# Nanobody variants against Paenibacillus holo-[acyl-carrier-protein] synthase

The nanobody covered a mostly helical surface of Paenibacillus holo-[acyl-carrier-protein] synthase, together with a short piece of strand and a loop. Aromatic and aliphatic side chains shared this surface with polar and charged ones. All structures, and every gain, loss or retention of binding, were computed rather than measured.

Target sequence: MIRGIGMDLVSISFVEQMLEKCGELFVQQYYSMEERELFACKKRHAEHFLAGRFAAKEALLKAIGTGMNCELDWNELEFLNHPGGQPYLVRSRSLEPYVQQQDSIHVSISHHGDYAAAFIIIESSQ

Starting nanobody: EVQLVESGGGLVQPGRSLTLSCAASGFTVRNRFMGWYRQAPGKQRELVAAIAGGVIQYADSVKGRFTISRDNAKNSIYLQMNSLRPEDTALYYCARIIFINNQQLFVWGQGTQVTVSS

Computed backbone of the complex, before any changes:
Amino acid sequence: MIRGIGMDLVSISFVEQMLEKCGELFVQQYYSMEERELFACKKRHAEHFLAGRFAAKEALLKAIGTGMNCELDWNELEFLNHPGGQPYLVRSRSLEPYVQQQDSIHVSISHHGDYAAAFIIIESSQ
Amino acid sequence: EVQLVESGGGLVQPGRSLTLSCAASGFTVRNRFMGWYRQAPGKQRELVAAIAGGVIQYADSVKGRFTISRDNAKNSIYLQMNSLRPEDTALYYCARIIFINNQQLFVWGQGTQVTVSS
């Protein structure tokens, strides 16, 4: 049974502007250490990766239904890739109030033009 | 409800020090993108210092003189201002900076006046 659905579109140009204006402060607030390490050597084009992860985090918050009033720290939301490239959400204690242990979380991230898109489905076994 | 309350402003002589405090309520300051901004009469509000996680950034004009810090137990951020100059005279604001829905949003305090003059 589907418990929640979220989708989001993030402008890659917006992420570029935030990197220029705020740099490390932006990245520290919105990305986990592991996400930052994954792309530490990329000076350019890191914005595609960052925009995809930002979109995934916004989509997750929409699927949970909390909006801007959520007490979750965005840098504690962590999206990594399996060896085959599929994105996935790392389950953490901070998600326990919002996602049940037996729920399945499905993630898709795509890029086209100036946009990154992310799609989240939260599926209950019950 | 989210609130930021600044304190510690006042009149001081050039070369002296002052510490500003910002108490937050409605959210925890830990790991949040927070900053101090200032606005002189007739000028735009400008960033003075910001903190997010373990990263700190200062405006060039205040590097080496000002220090931002965070106290999670008191849910507060601070700005230690040393070697104050007349050009530091401004209304100082505490802010929380949020990026969401392709926008930059701010939560502002009411501000505290700092006046540096002989």
């Amino acid at each position: 049974m589907i418990r929640g659905i979220g989708m989001d579109l993030v402008s890659i140009s917006f992420v570029e502007q935030m990197l220029e204006k705020c740099g490390e402060l932006f990245v520290q607030q919105y990305y986990s250490m592991e996400e930052r390490e994954l792309f530490a050597c990329k000076k350019r084009h890191a914005e595609h990766f960052l925009a995809g992860r930002f979109a995934a985090k916004e989509a997750l918050l929409k699927a949970i239904g909390t909006g801007m009033n959520c007490e979750l720290d965005w840098n504690e939301l962590e999206f990594l890739n399996h060896p085959g490239g599929q994105p996935y959400l790392v389950r953490s204690r901070s998600l326990e109030p919002y996602v049940q242990q037996q729920d399945s979380i499905h993630v898709s991230i795509s890029h086209h033009g100036d946009y990154a898109a992310a799609f989240i489905i939260i599926e209950s076994s019950q | 409800e989210v609130q930021l309350v600044e304190s510690g402003g006042g009149l001081v002589q050039p070369g002296r020090s002052l510490t500003l405090s910002c108490a937050a309520s409605g959210f925890t300051v830990r790991n949040r993108f927070m900053g101090w901004y200032r606005q002189a009469p007739g000028k735009q509000r400008e960033l003075v210092a910001a903190i997010a996680g373990g990263v700190i950034q200062y405006a060039d004009s205040v590097k080496g003189r000002f220090t931002i810090s965070r106290d999670n137990a008191k849910n507060s951020i601070y700005l230690q201002m040393n070697s104050l100059r007349p050009e530091d005279t401004a209304l100082y604001y505490c802010a929380r900076i949020i990026f969401i829905n392709n926008q930059q949003l701010f939560v502002w305090g009411q501000g505290t006046q700092v006046t540096v003059s002989s």

Residues are numbered sequentially along each chain, not by an antibody scheme. Each variant was made by mutating the current lead, the best binder up to that point.

## 1. F33->V/G54->L

In CDR1, binder F33 lay against target C22, L25 and Q29, while G54 in CDR2 grazed target Q28. Predicted binding was judged far worse than that of the starting design, which remained the lead. No reliable pose emerged. Valine may have been too small to replace the ring, though the two mutations were not separated.

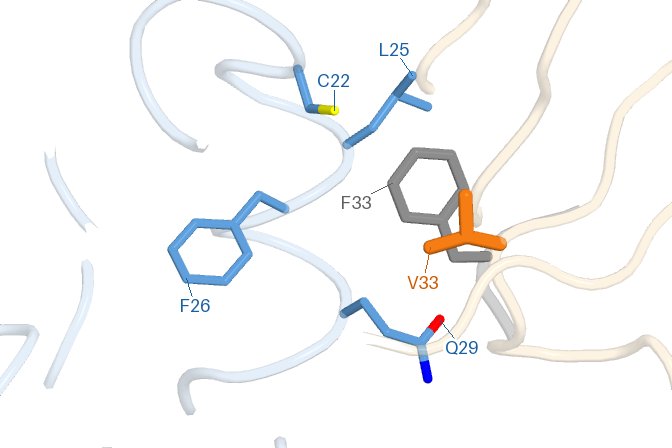
F33->V beside target C22, L25 and Q29, with the old side chain gray, the new one orange and target residues blue. Throughout, dashed lines are the polar contacts of just the one model drawn; the text counts only contacts that most of the models share.

## 2. A52->E/V55->H

Binder A52 and V55 in CDR2 both rested on target L25, and V55 also met target E24 and Q28. The mutant was expected to bind far less avidly than the current lead. It could not be placed with confidence, perhaps because larger, polar groups suited the leucine poorly.

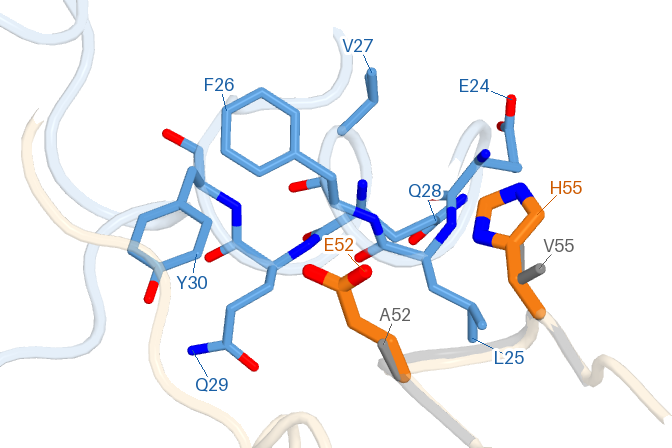
A52->E/V55->H laid onto the earlier design's pose, near target E24, L25 and Q28.

## 3. N31->Y/Q103->I

Binder N31 in CDR1 skimmed target Q29, D73 and E76, and Q103 in CDR3 skimmed target F14. In the prediction, this pair was a heavy loser for binding. The pose became uncertain, which such light contacts did not explain.

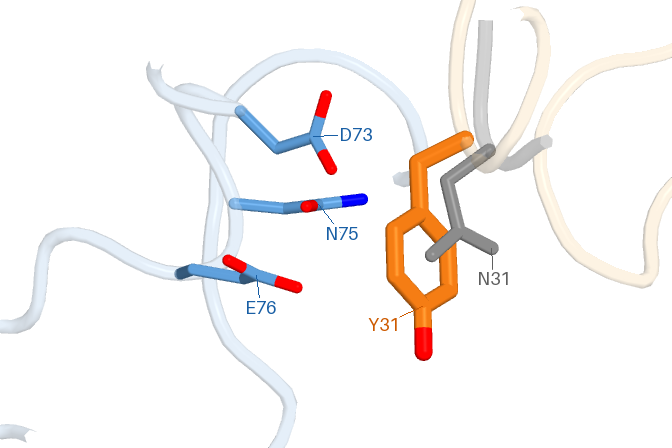
N31->Y near target D73, N75 and E76.

## 4. I100->Y

Binder I100 in CDR3 leaned on target M68. Modelled binding was enhanced by the mutation, and this variant became the current lead. Tyrosine kept that contact and added target E58 and W74, suggesting that the ring filled space beyond isoleucine's reach.

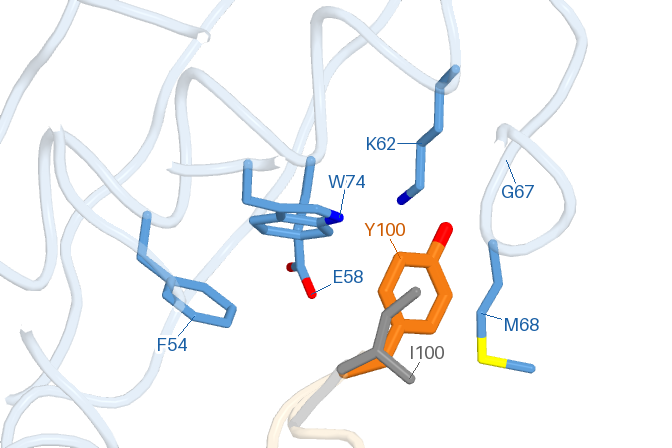
I100->Y among target E58, M68 and W74.

## 5. R30->H/I51->V

Binder R30 in CDR1, originally salt-bridged to target D73, only brushed it in the current lead. Binder I51 in CDR2 hardly met target L25. Computed binding was judged about equivalent, and the lead was kept. Both replacements stayed marginal to the interface, probably explaining the tolerance.

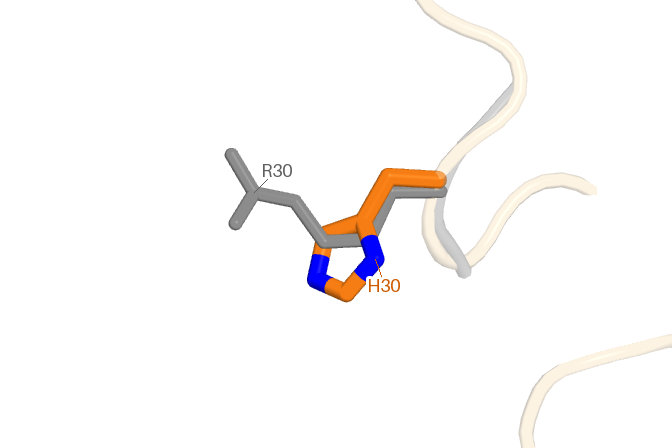
R30->H, with no target residue close enough to be drawn.

## 6. I97->L/N102->V

In CDR3, binder I97 grazed target Y30, while N102 hydrogen-bonded to the backbone of target L9 and S11 and touched V10 between them. The mutant was predicted to bind far more weakly than the current lead, and its placement was unreliable. Valine's side chain cannot hydrogen-bond to the strand, a plausible cause, though I97->L may have contributed.

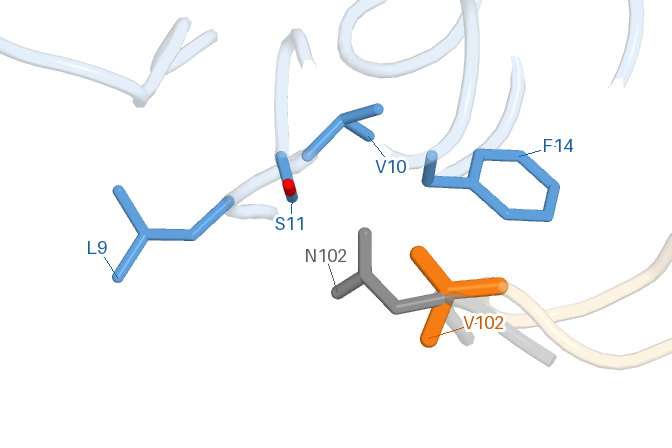
N102->V beside target L9, V10 and S11.

## 7. Q57->K/Y100->I

Binder Q57 in CDR2 sat against target L25, and binder Y100 against target E58, M68 and W74. This pair came out a loser for predicted binding. Lysine still met target L25, but isoleucine retained only target M68. Undoing the gain of variant 4 probably accounted for the decline.

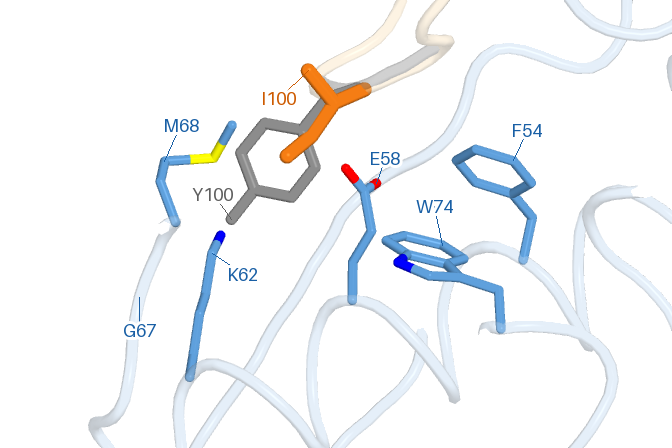
Y100->I among target E58, M68 and W74.

## 8. I98->M/F99->W

In CDR3, binder I98 contacted target M68, and F99 occupied a hydrophobic pocket of target F14, M18, C22, F26, Y30 and F54. Computed binding was diminished by the pair, so the lead stood. Methionine only brushed target Y30 and M68, while tryptophan kept the pocket contacts except C22. Either looser packing or a crowded pocket could have been responsible.

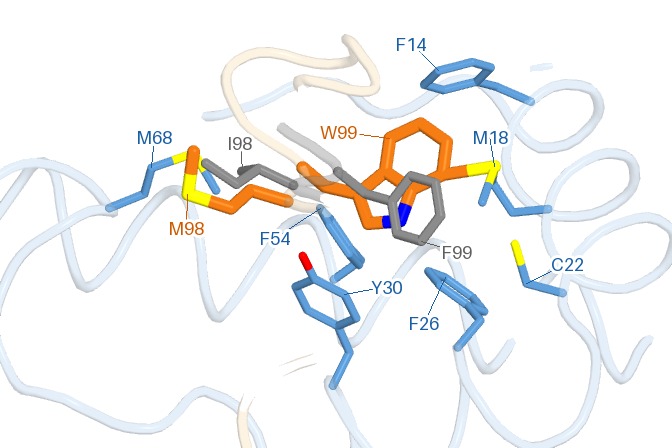
I98->M/F99->W with target F14, M18, F26, Y30, F54 and M68.

## 9. R32->H/A50->Y

Binder R32 in CDR1 formed salt bridges with target E71 and D73 and hydrogen-bonded to the E71 backbone. Binder A50 in CDR2 just reached target L25. Against the current lead, modelled binding was judged far worse. No dependable pose was found. Histidine, shorter and mostly neutral, probably served the acidic loop poorly, and tyrosine may have crowded the leucine.

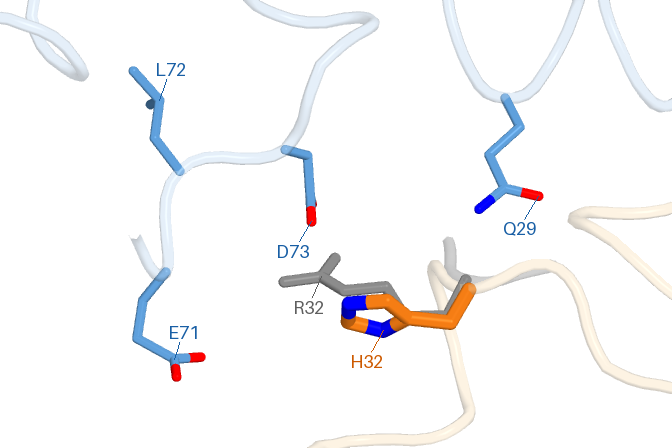
R32->H near target Q29, E71 and D73.

## 10. G54->E/F99->I

Binder G54 grazed target Q28, while binder F99 filled the hydrophobic pocket and made a backbone hydrogen bond to target Y30. The mutant was expected to bind more avidly, and both mutations entered the current lead.

Isoleucine kept that bond and all the pocket contacts but target C22. Glutamate scarcely reached target Q28, and binder N31 lost a backbone hydrogen bond to target Q29. These contacts did not explain the gain, and neither mutation was tested alone.

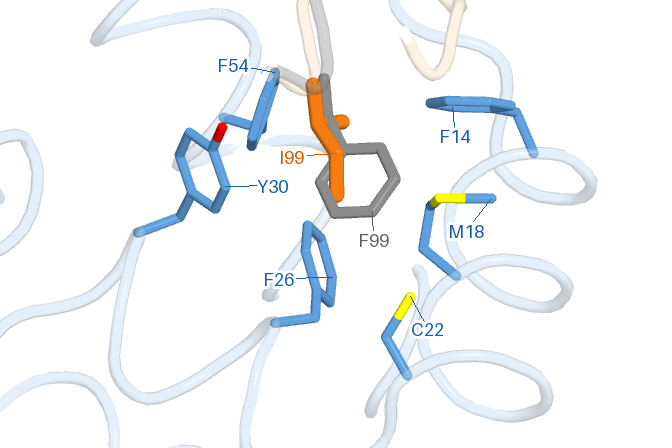
F99->I among target F14, M18, C22, F26, Y30 and F54.

## 11. N31->Y/F33->R

Binder N31 lightly touched target Q29 and D73, and binder F33 covered target C22, L25 and Q29. The prediction made this pair a loser for binding by a wide margin, with no trustworthy pose. As in variant 1, removing the ring may have cost nonpolar packing, but N31->Y had also featured in the large loss of variant 3.

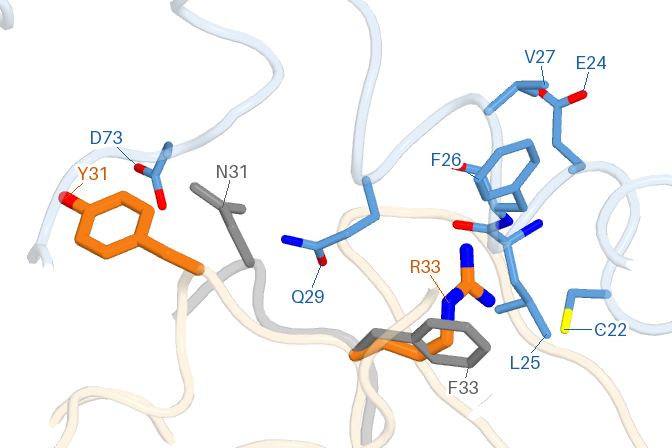
N31->Y/F33->R laid onto the earlier design's pose, near target C22, L25, Q29 and D73.

## 12. I99->E

Binder I99 nestled among target F14, M18, F26, Y30 and F54. Predicted binding was greatly diminished by this single mutation, and the binder could not be positioned reliably. Burying a carboxylate among nonpolar side chains likely carried a steep desolvation cost.

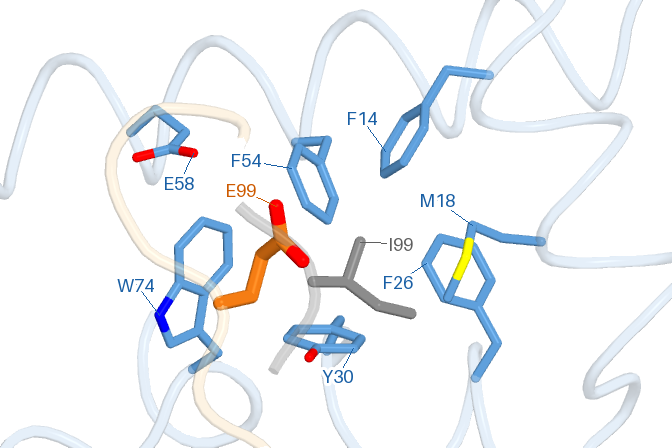
I99->E among target F14, M18, F26, Y30 and F54.

## 13. N101->P

Binder N101 in CDR3 hydrogen-bonded through its backbone to target E58. The variant's computed binding was judged far worse than the current lead's, and its pose was unresolved. Proline lacks an amide hydrogen and restricts the backbone, so it may have broken that bond or distorted the loop.

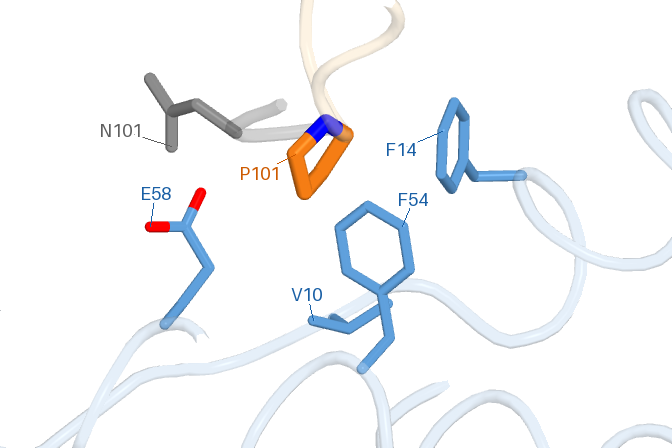
N101->P near target V10, F14, F54 and E58.

## 14. Q103->W

Binder Q103 made only glancing contact with target F14. The mutant was expected to bind less avidly than the current lead and was dropped. Tryptophan likewise only glanced off that ring, while binder N31 regained its backbone bond to target Q29. The contacts offered no clear reason for the loss.

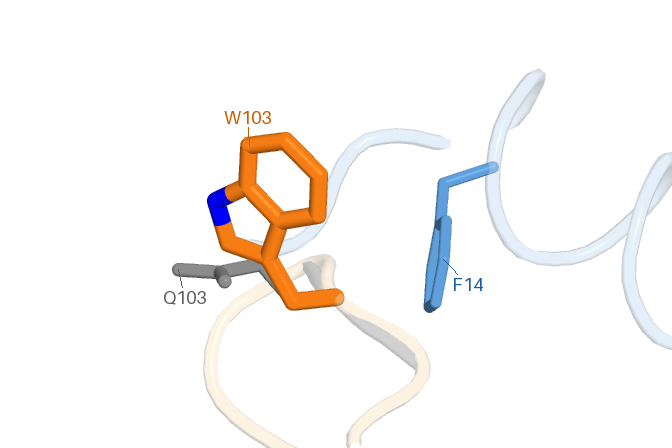
Q103->W beside target F14.

## 15. G53->R

Binder G53 in CDR2 scarcely reached target Q28. This mutation was a winner for predicted binding and joined the current lead. Arginine lay against target Q29 and N75, hydrogen-bonding to the latter. Hydrogen bonds also returned between binder N31 and target Q29, and between binder R32 and the target E71 backbone. The long side chain probably engaged unused polar surface and may have steadied CDR1.

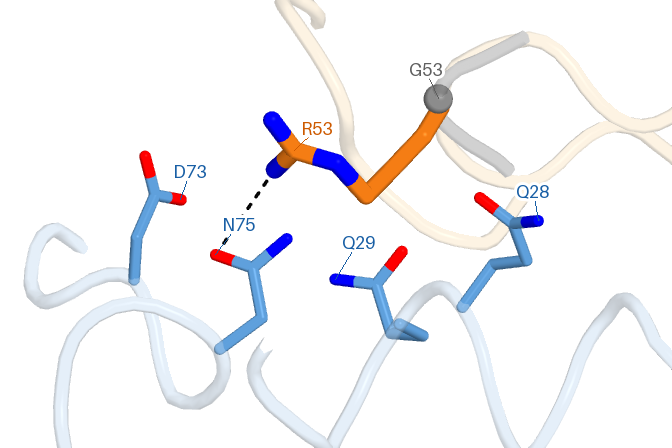
G53->R with target Q28, Q29, D73 and N75.

## 16. A50->L

In the current lead, binder A50 rested against target L25. Modelled binding was sharply diminished by the mutation. Leucine kept that contact and binder R53 gained a backbone bond to target Q29, but binder Q104 lost its packing against target M18. Extra bulk may have shifted the binder, a reading also consistent with the tyrosine in variant 9.

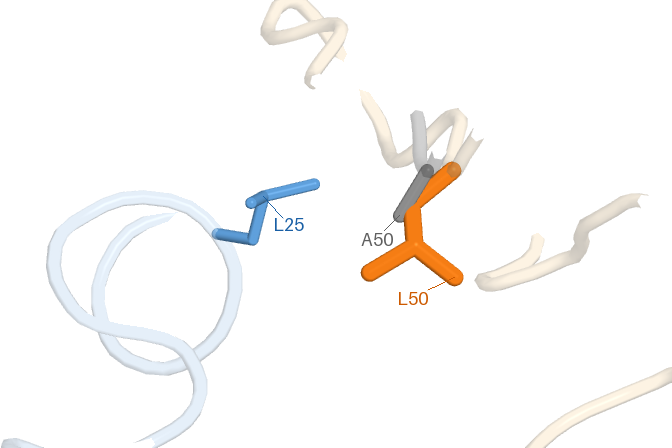
A50->L beside target L25.

## The final design and what the target favored

The best design was variant 15, which carried G53->R/G54->E/F99->I/I100->Y. It was predicted to bind far better than the start, and its interface was modelled with confidence.

Final nanobody: EVQLVESGGGLVQPGRSLTLSCAASGFTVRNRFMGWYRQAPGKQRELVAAIAREVIQYADSVKGRFTISRDNAKNSIYLQMNSLRPEDTALYYCARIIIYNNQQLFVWGQGTQVTVSS

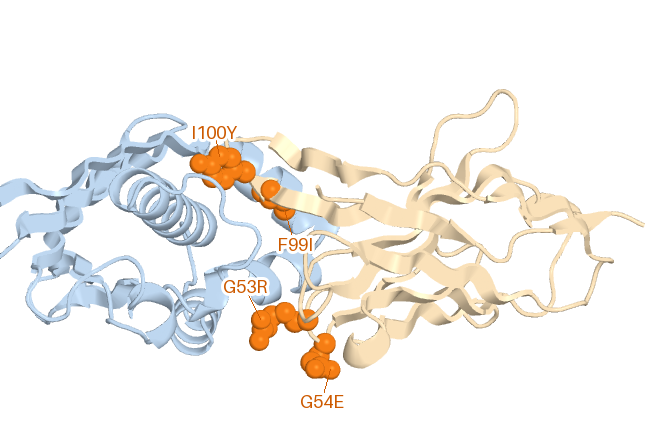
The whole final complex, with the target pale blue, the binder pale orange and side chains that differ from the start as orange spheres.

In CDR3, the predictions favored a hydrophobic residue such as isoleucine at 99, in the pocket around target F14, F26 and Y30, and tyrosine at 100 against target E58, M68 and W74. The best design also kept binder I98 on target M68, a backbone at 101 able to bond to target E58, and asparagine at 102 to pair with the target strand.

In CDR1 and CDR2, they favored arginine at 53 to reach target N75. Paired mutations suggested keeping binder R32 for the acidic loop, and binder F33, A52 and V55 as a nonpolar cover for target L25.

The clearest things to avoid, in these predictions, were a negative charge at binder position 99, proline at 101, bulk at 50 and, less severely, tryptophan at 103. Tyrosine at 31 remained suspect, although it was never tested alone.